The site on the CipC-like antibiotic response protein poses a problem of mixed chemistry. Its helices present a nonpolar patch of alanines and phenylalanines among histidines, glutamates, lysines and an arginine. A binder has to cover the nonpolar surface while accommodating both positive and negative charges close by.

The target sequence is: MGFFDDDSHQARAHQEYHNLDHSNEEHKSKFSHELVAGAASWESMRAYEHHCEKNGKPASHAHAKELLAGFAGAFVDKEFESKGLDFLDKERAKHHAKQQVEEASRREYY

The binder is a nanobody, and its starting sequence is: EVQLVESGGGLVQPGGSLRLSCAASGFMFDMYSMGWFRQAPGQEREFVALIKNGGDGTDYSDSAKGRFTISRDNAKNTVYLQMNSLKPEDTGVYFCAALIFGTTADDFTDADYWGQGTQVTVSS

All structures here are predictions, and each change in binding is calculated from them rather than measured. Numbering is sequential along each chain and follows no antibody scheme. Substitutions are always in the binder, and each round is built on, and compared with, the best design so far.

Round 1 makes Gly26Arg in CDR1, the first binding loop, where the glycine lightly touches target His14, His18, Glu43 and Arg46. The substitution is strongly disfavored by the calculation. No reliable bound arrangement emerges, so the reason is a guess: the loop, with its present sequence, may have trouble placing a long side chain here.

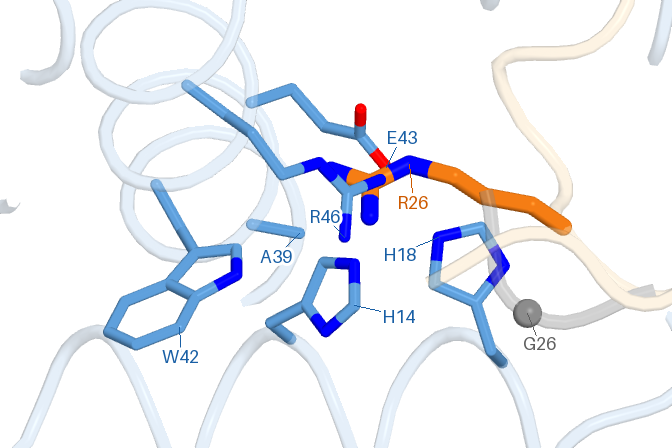
Gly26Arg laid onto the earlier design's pose, with the old residue gray, the new side chain orange, and target residues including His14, His18, Glu43 and Arg46 blue. Each close-up shows one of several predicted models, with close polar atoms joined by dashes; the discussion ignores those that don't recur across predictions.

Round 2 tries Met31Asp, replacing a CDR1 side chain that rests against target Ala74, Phe75 and Lys78. Predicted binding is greatly reduced, and the variant cannot be placed with confidence. Aspartate probably gives up nonpolar packing while bringing a charge to a surface that offers little to replace its surrounding water.

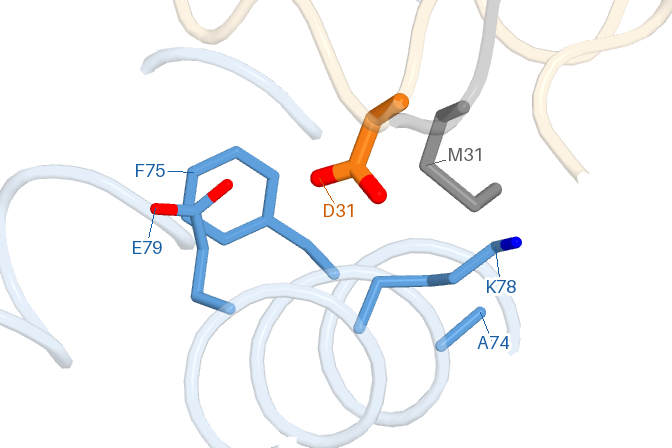
Met31Asp with target Ala74, Phe75, Lys78 and Glu79.

In round 3, Gly26Glu puts an acid in place of the glycine that grazes target His14, His18, Glu43 and Arg46. The variant is far inferior by the score, and its position on the target is uncertain. Since both charges fare poorly in this background, added bulk or lost backbone freedom is a likelier cause than the sign of the charge.

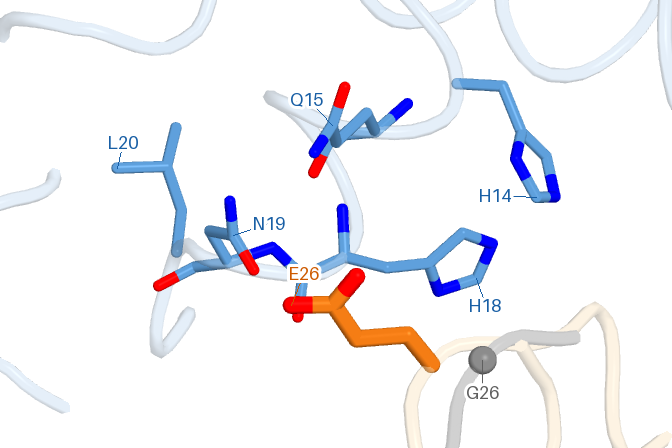
Gly26Glu laid onto the earlier pose, near target His14, Gln15, His18 and Asn19.

Round 4 tests Met28Leu in CDR1. The methionine nestles among target Tyr17, Ala39, Ala40, Glu43, Phe75 and Glu79, and its backbone hydrogen-bonds to Glu43. The substitution is predicted to weaken binding sharply, leaving no dependable complex. Leucine is also nonpolar, so shape is the likely issue: its forked side chain may not fit where a slender, flexible methionine does.

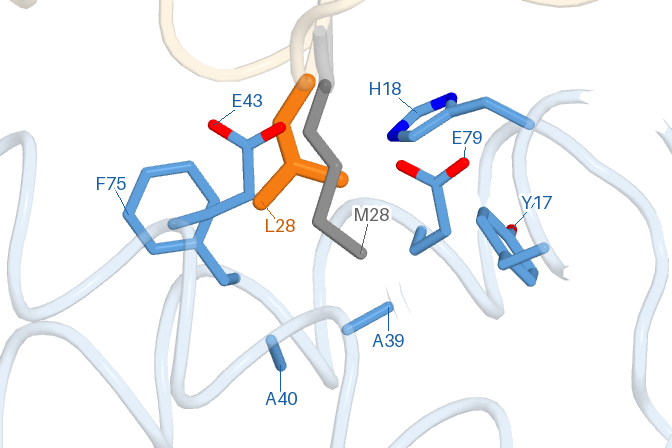
Met28Leu laid onto the earlier pose, among target Tyr17, Ala39, Ala40, Glu43 and Phe75.

Round 5 makes Met31Val at the methionine lying against target Ala74, Phe75 and Lys78. The calculation disfavors it and gives no trustworthy placement. Valine keeps the nonpolar character, but it is shorter and branches next to the backbone, so it may not reach the same surface.

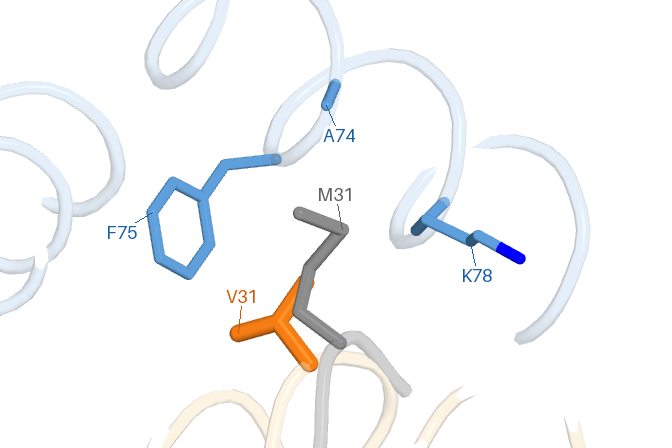
Met31Val with target Ala74, Phe75 and Lys78.

Round 6 moves to CDR3 with Tyr113Gln, replacing a tyrosine that hydrogen-bonds to target Arg46. Predicted binding is improved, and this variant becomes the best design so far. The glutamine only brushes Arg46. A hydrogen bond is lost with no evident replacement, so the contacts do not explain the gain.

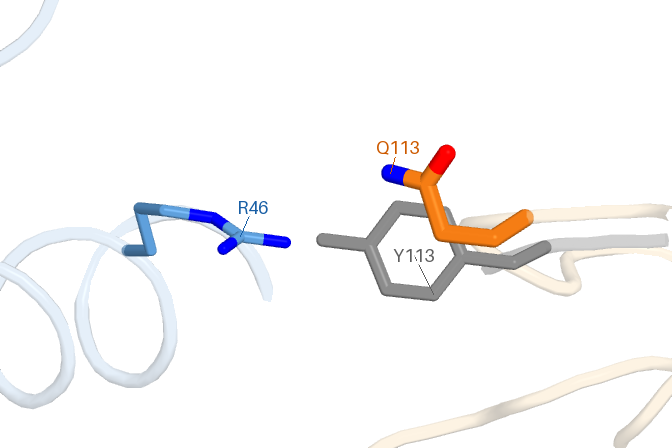
Tyr113Gln beside target Arg46.

Round 7 applies Gly26Arg to the design carrying Gln113, in which the glycine backbone hydrogen-bonds to target His14. The result is far inferior by the score, with no credible bound structure. In this version of the loop, arginine may disturb the conformation that allows the backbone bond.

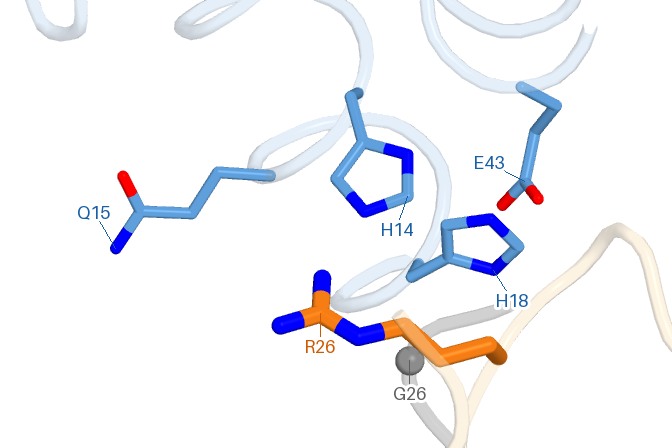
Gly26Arg laid onto the earlier pose, near target His14, Gln15, His18 and Glu43.

Round 8 combines Phe27Tyr in CDR1, Gly54Gln in CDR2 and Asp107Thr in CDR3. The phenylalanine skims target His14, His18 and Glu43, the glycine grazes target Lys78, and the aspartate forms a salt bridge with target Lys54. The calculation strongly disfavors the set, and the new contacts cannot be read reliably. Losing the salt bridge could contribute, but no single substitution can be blamed.

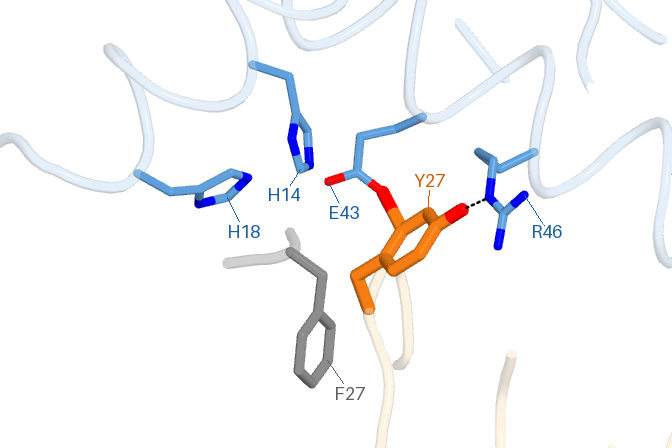
Phe27Tyr with target His14, His18, Glu43 and Arg46.

Round 9 makes Phe27Ile alone, removing the ring that lightly meets target His14, His18 and Glu43. Predicted binding is essentially unchanged, and the substitution is not carried forward. Isoleucine makes similarly faint contact with target His18, Glu43 and Arg46. Nearby, binder Asp30 loses its bonds to target Ser82 and Lys83 but also escapes the like charge of target Glu79, changes that may offset each other.

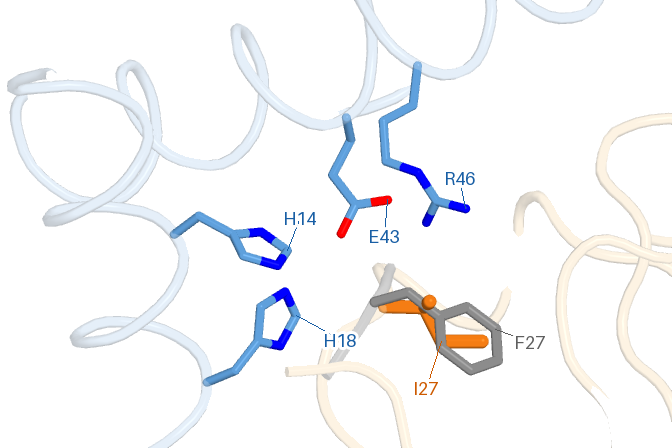
Phe27Ile with target His14, His18, Glu43 and Arg46.

Round 10 brings together Met28Ile, Leu99Asp and Ile100Val. The methionine occupies the pocket around target Tyr17, Ala39, Ala40 and Phe75, while in CDR3 the leucine grazes target His50 and the isoleucine presses against it. Predicted binding is reduced by a wide margin, and no clear binding mode remains. Branching at position 28 is a plausible cause, given the earlier leucine result, though either CDR3 substitution could also matter.

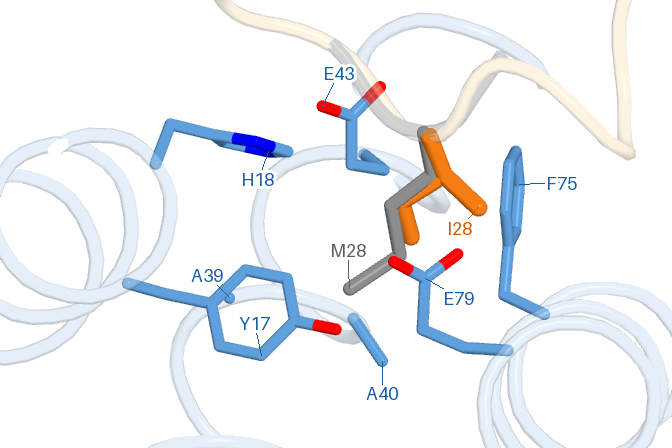
Met28Ile laid onto the earlier pose, among target Tyr17, Ala39, Ala40, Glu43 and Phe75.

In round 11, Leu99Asn replaces the leucine at the edge of target His50. The variant is inferior by the score. Asparagine lightly touches target His50 and Lys54, and binder Phe101 loses its packing against target Ala47. The leucine may therefore have an indirect role in positioning CDR3.

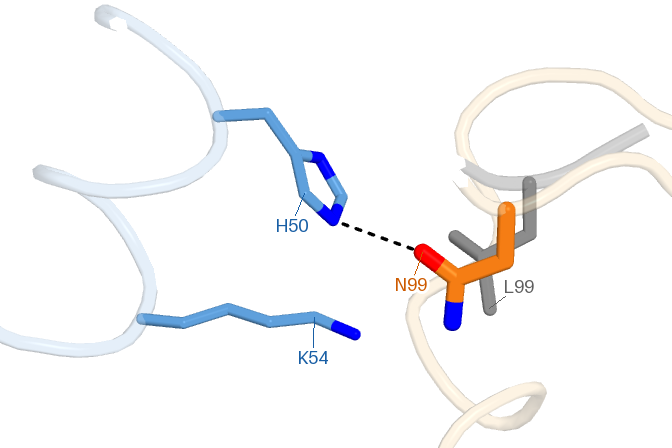
Leu99Asn with target His50 and Lys54.

Round 12 tries Met31Ile, at the contact with target Ala74, Phe75 and Lys78. It is predicted to weaken binding greatly, and the modelled complex is too uncertain to interpret. With aspartate and valine also disfavored here, the surface seems to need the reach and flexibility of methionine as well as its nonpolar character.

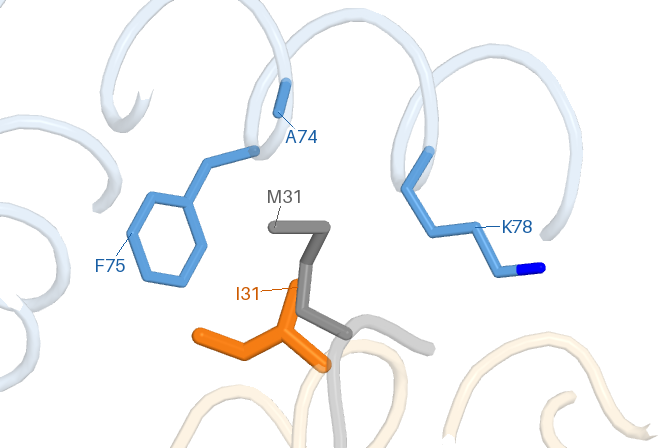
Met31Ile with target Ala74, Phe75 and Lys78.

Round 13 combines Gly54Arg, Leu99Val and Phe101Val. The glycine and leucine make glancing contact with target Lys78 and His50, respectively, and the phenylalanine lies against target Ala47 and Phe71. The calculation strongly disfavors the combination and yields no dependable arrangement. Removing the large ring may leave nonpolar surface uncovered, but its effect cannot be separated from the other two.

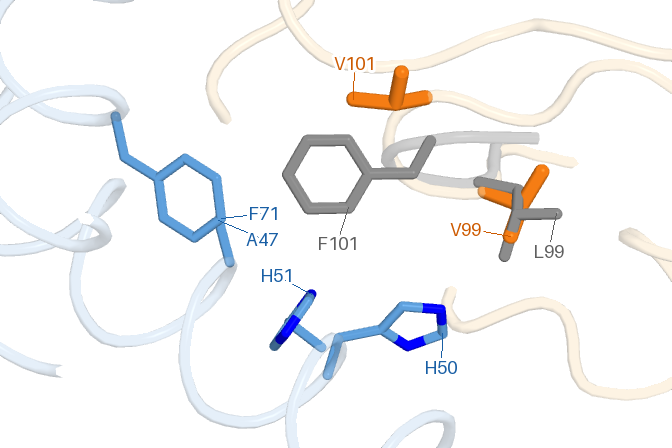
Phe101Val and Leu99Val laid onto the earlier pose, with target Ala47, His50, His51 and Phe71.

Round 14 makes Met28Thr, Asp110Ile and Asp112Glu. The methionine sits in its pocket by target Tyr17 and Phe75. In CDR3, Asp110 brushes target His50 and Lys54, and Asp112 hydrogen-bonds to that histidine. The variant is far inferior by the score and cannot be positioned reliably. A short, polar threonine would probably underfill the pocket, although the altered aspartates may share responsibility.

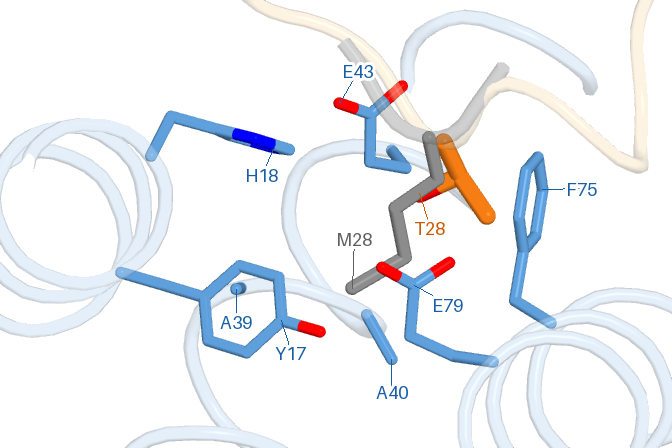
Met28Thr laid onto the earlier pose, among target Tyr17, Ala39, Ala40, Glu43 and Phe75.

Round 15 tests Asp30Ser in CDR1. On the target, the aspartate leans on Lys78, hydrogen-bonds to Ser82, forms a salt bridge with Lys83 and sits close to the negative Glu79. The substitution is favored by the calculation and joins Gln113 in the best design so far. Serine keeps the contact with Lys78, and the backbone of binder Asn53 gains a hydrogen bond to that lysine. Relief of repulsion from Glu79, together with this new bond, may outweigh the polar contacts given up.

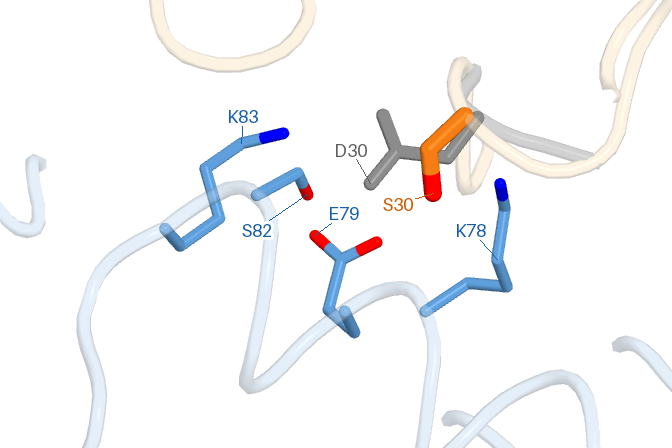
Asp30Ser with target Lys78, Glu79, Ser82 and Lys83.

Round 16 makes Ser30Gln, replacing the serine that rests on target Lys78. Predicted binding is sharply reduced, with no convincing bound structure. Both residues are neutral and polar, so lack of charge is evidently not enough. The longer glutamine may crowd the loop against the target helix.

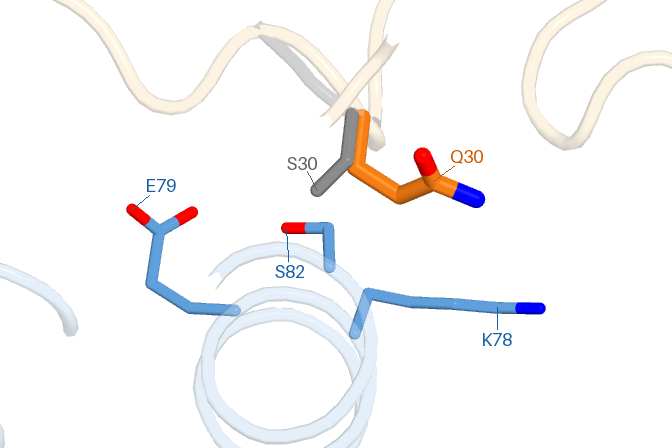
Ser30Gln with target Lys78, Glu79 and Ser82.

In round 17, Met28Asp replaces the side chain surrounded by target Tyr17, Ala39, Ala40, Glu43, Phe75 and Glu79. The calculation strongly disfavors it, and its placement is unresolved. Aspartate presumably loses the methionine's fit, like the other replacements here, and also brings a negative charge near two glutamates.

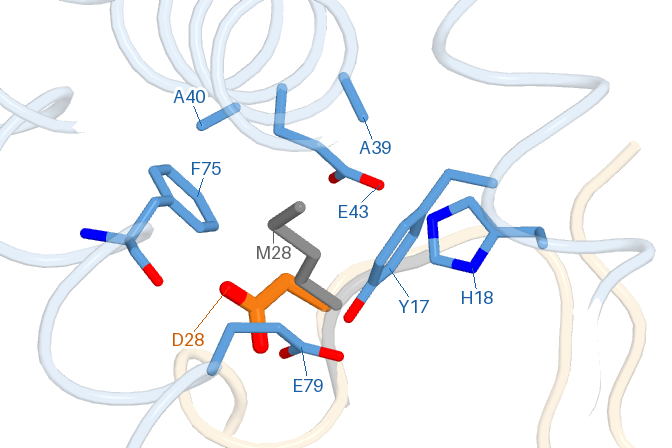
Met28Asp laid onto the earlier pose, among target Tyr17, Ala39, Ala40, Glu43, Phe75 and Glu79.

Round 18 applies Leu99Asn to the design carrying Ser30, where the leucine still just reaches target His50. Predicted binding is about the same, and leucine is retained. As before, asparagine grazes target His50 and Lys54 while binder Phe101 loses its packing on target Ala47. The same contact changes accompanied a decline in round 11, so they do not explain the difference between the two outcomes.

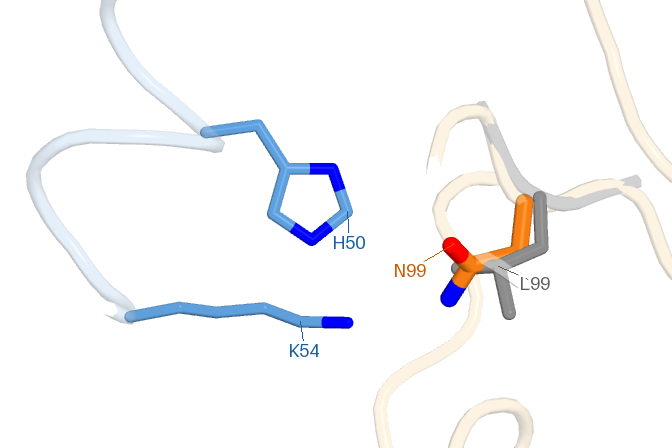
Leu99Asn beside target His50 and Lys54.

Round 19 combines Gly26Arg, Phe27Ile and Gln113Tyr. The glycine backbone hydrogen-bonds to target His14, the phenylalanine skims target His14, His18 and Glu43, and the glutamine has no consistent partner on the target. Together the substitutions are predicted to strengthen binding, and all three are kept.

Arg26 now lies against target His18 and hydrogen-bonds to target Asn19 and the backbone of target Gln15, while its own backbone bonds to target Arg46. Ile27 lightly touches target His18, Glu43 and Arg46, and the restored Tyr113 hydrogen-bonds to Arg46 and rests on target His50. Elsewhere, binder Ser30 gains a hydrogen bond to the backbone of target Lys78. Binder Ile100 shifts its packing from target His50 to Ala47, and binder Phe101 loses its packing on both.

The arginine's new bonds plausibly help, but no one substitution can take the credit. The strongly disfavored variant of round 1 also had Arg26 and Tyr113, and differs from this one only at positions 27 and 30. Ile27, Ser30 or both may therefore allow the loop to seat the arginine.

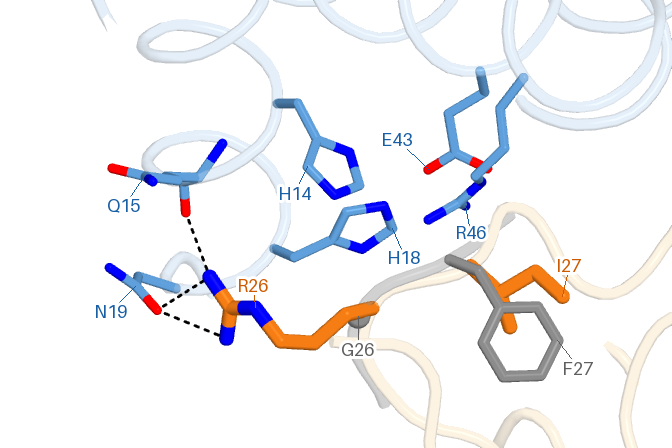
Gly26Arg and Phe27Ile with target His14, Gln15, His18, Asn19, Glu43 and Arg46.

The round 19 design ranks best overall and is far superior to the start by the score. It differs from the start by Gly26Arg, Phe27Ile and Asp30Ser, all in CDR1, and its interface is predicted with confidence.

Its sequence is: EVQLVESGGGLVQPGGSLRLSCAASRIMFSMYSMGWFRQAPGQEREFVALIKNGGDGTDYSDSAKGRFTISRDNAKNTVYLQMNSLKPEDTGVYFCAALIFGTTADDFTDADYWGQGTQVTVSS

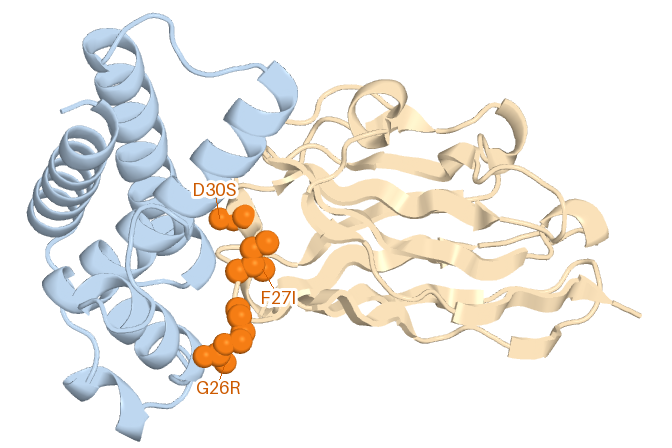
The whole final complex, with the target pale blue, the binder pale orange and the side chains that differ from the start as orange spheres.

For this target, the predictions most consistently favor two long, unbranched, nonpolar side chains in CDR1. Met28 fills the pocket formed by target Tyr17, Ala39, Ala40, Glu43, Phe75 and Glu79, and Met31 covers target Ala74, Phe75 and Lys78, with binder Tyr32 also against Phe75. Every branched or acidic replacement tried at either methionine is disfavored. At binder position 30, near target Lys78 and Glu79, the small neutral serine is preferred to both aspartate and the longer glutamine.

At binder position 26, the predictions favor an arginine reaching target Gln15, His18 and Asn19, but only in the design that also has Ile27 and Ser30. With Phe27 and Asp30 in place, they argue against both arginine and glutamate there.

In CDR3, the favored design sets nonpolar Ile100 and Phe101 against target Ala47 and Phe71, Asp110 and Asp112 beside the positive target Lys54, and Tyr113 against target Arg46 and His50. Framework Asn74 and Asn77 add hydrogen bonds to target Lys83. These roles are less firmly established, because most were changed only in groups or not at all, and glutamine outranks tyrosine at position 113 in the starting background. Overall, the predictions favor keeping both methionines, keeping position 30 small and uncharged, and judging the surrounding CDR1 substitutions in combination.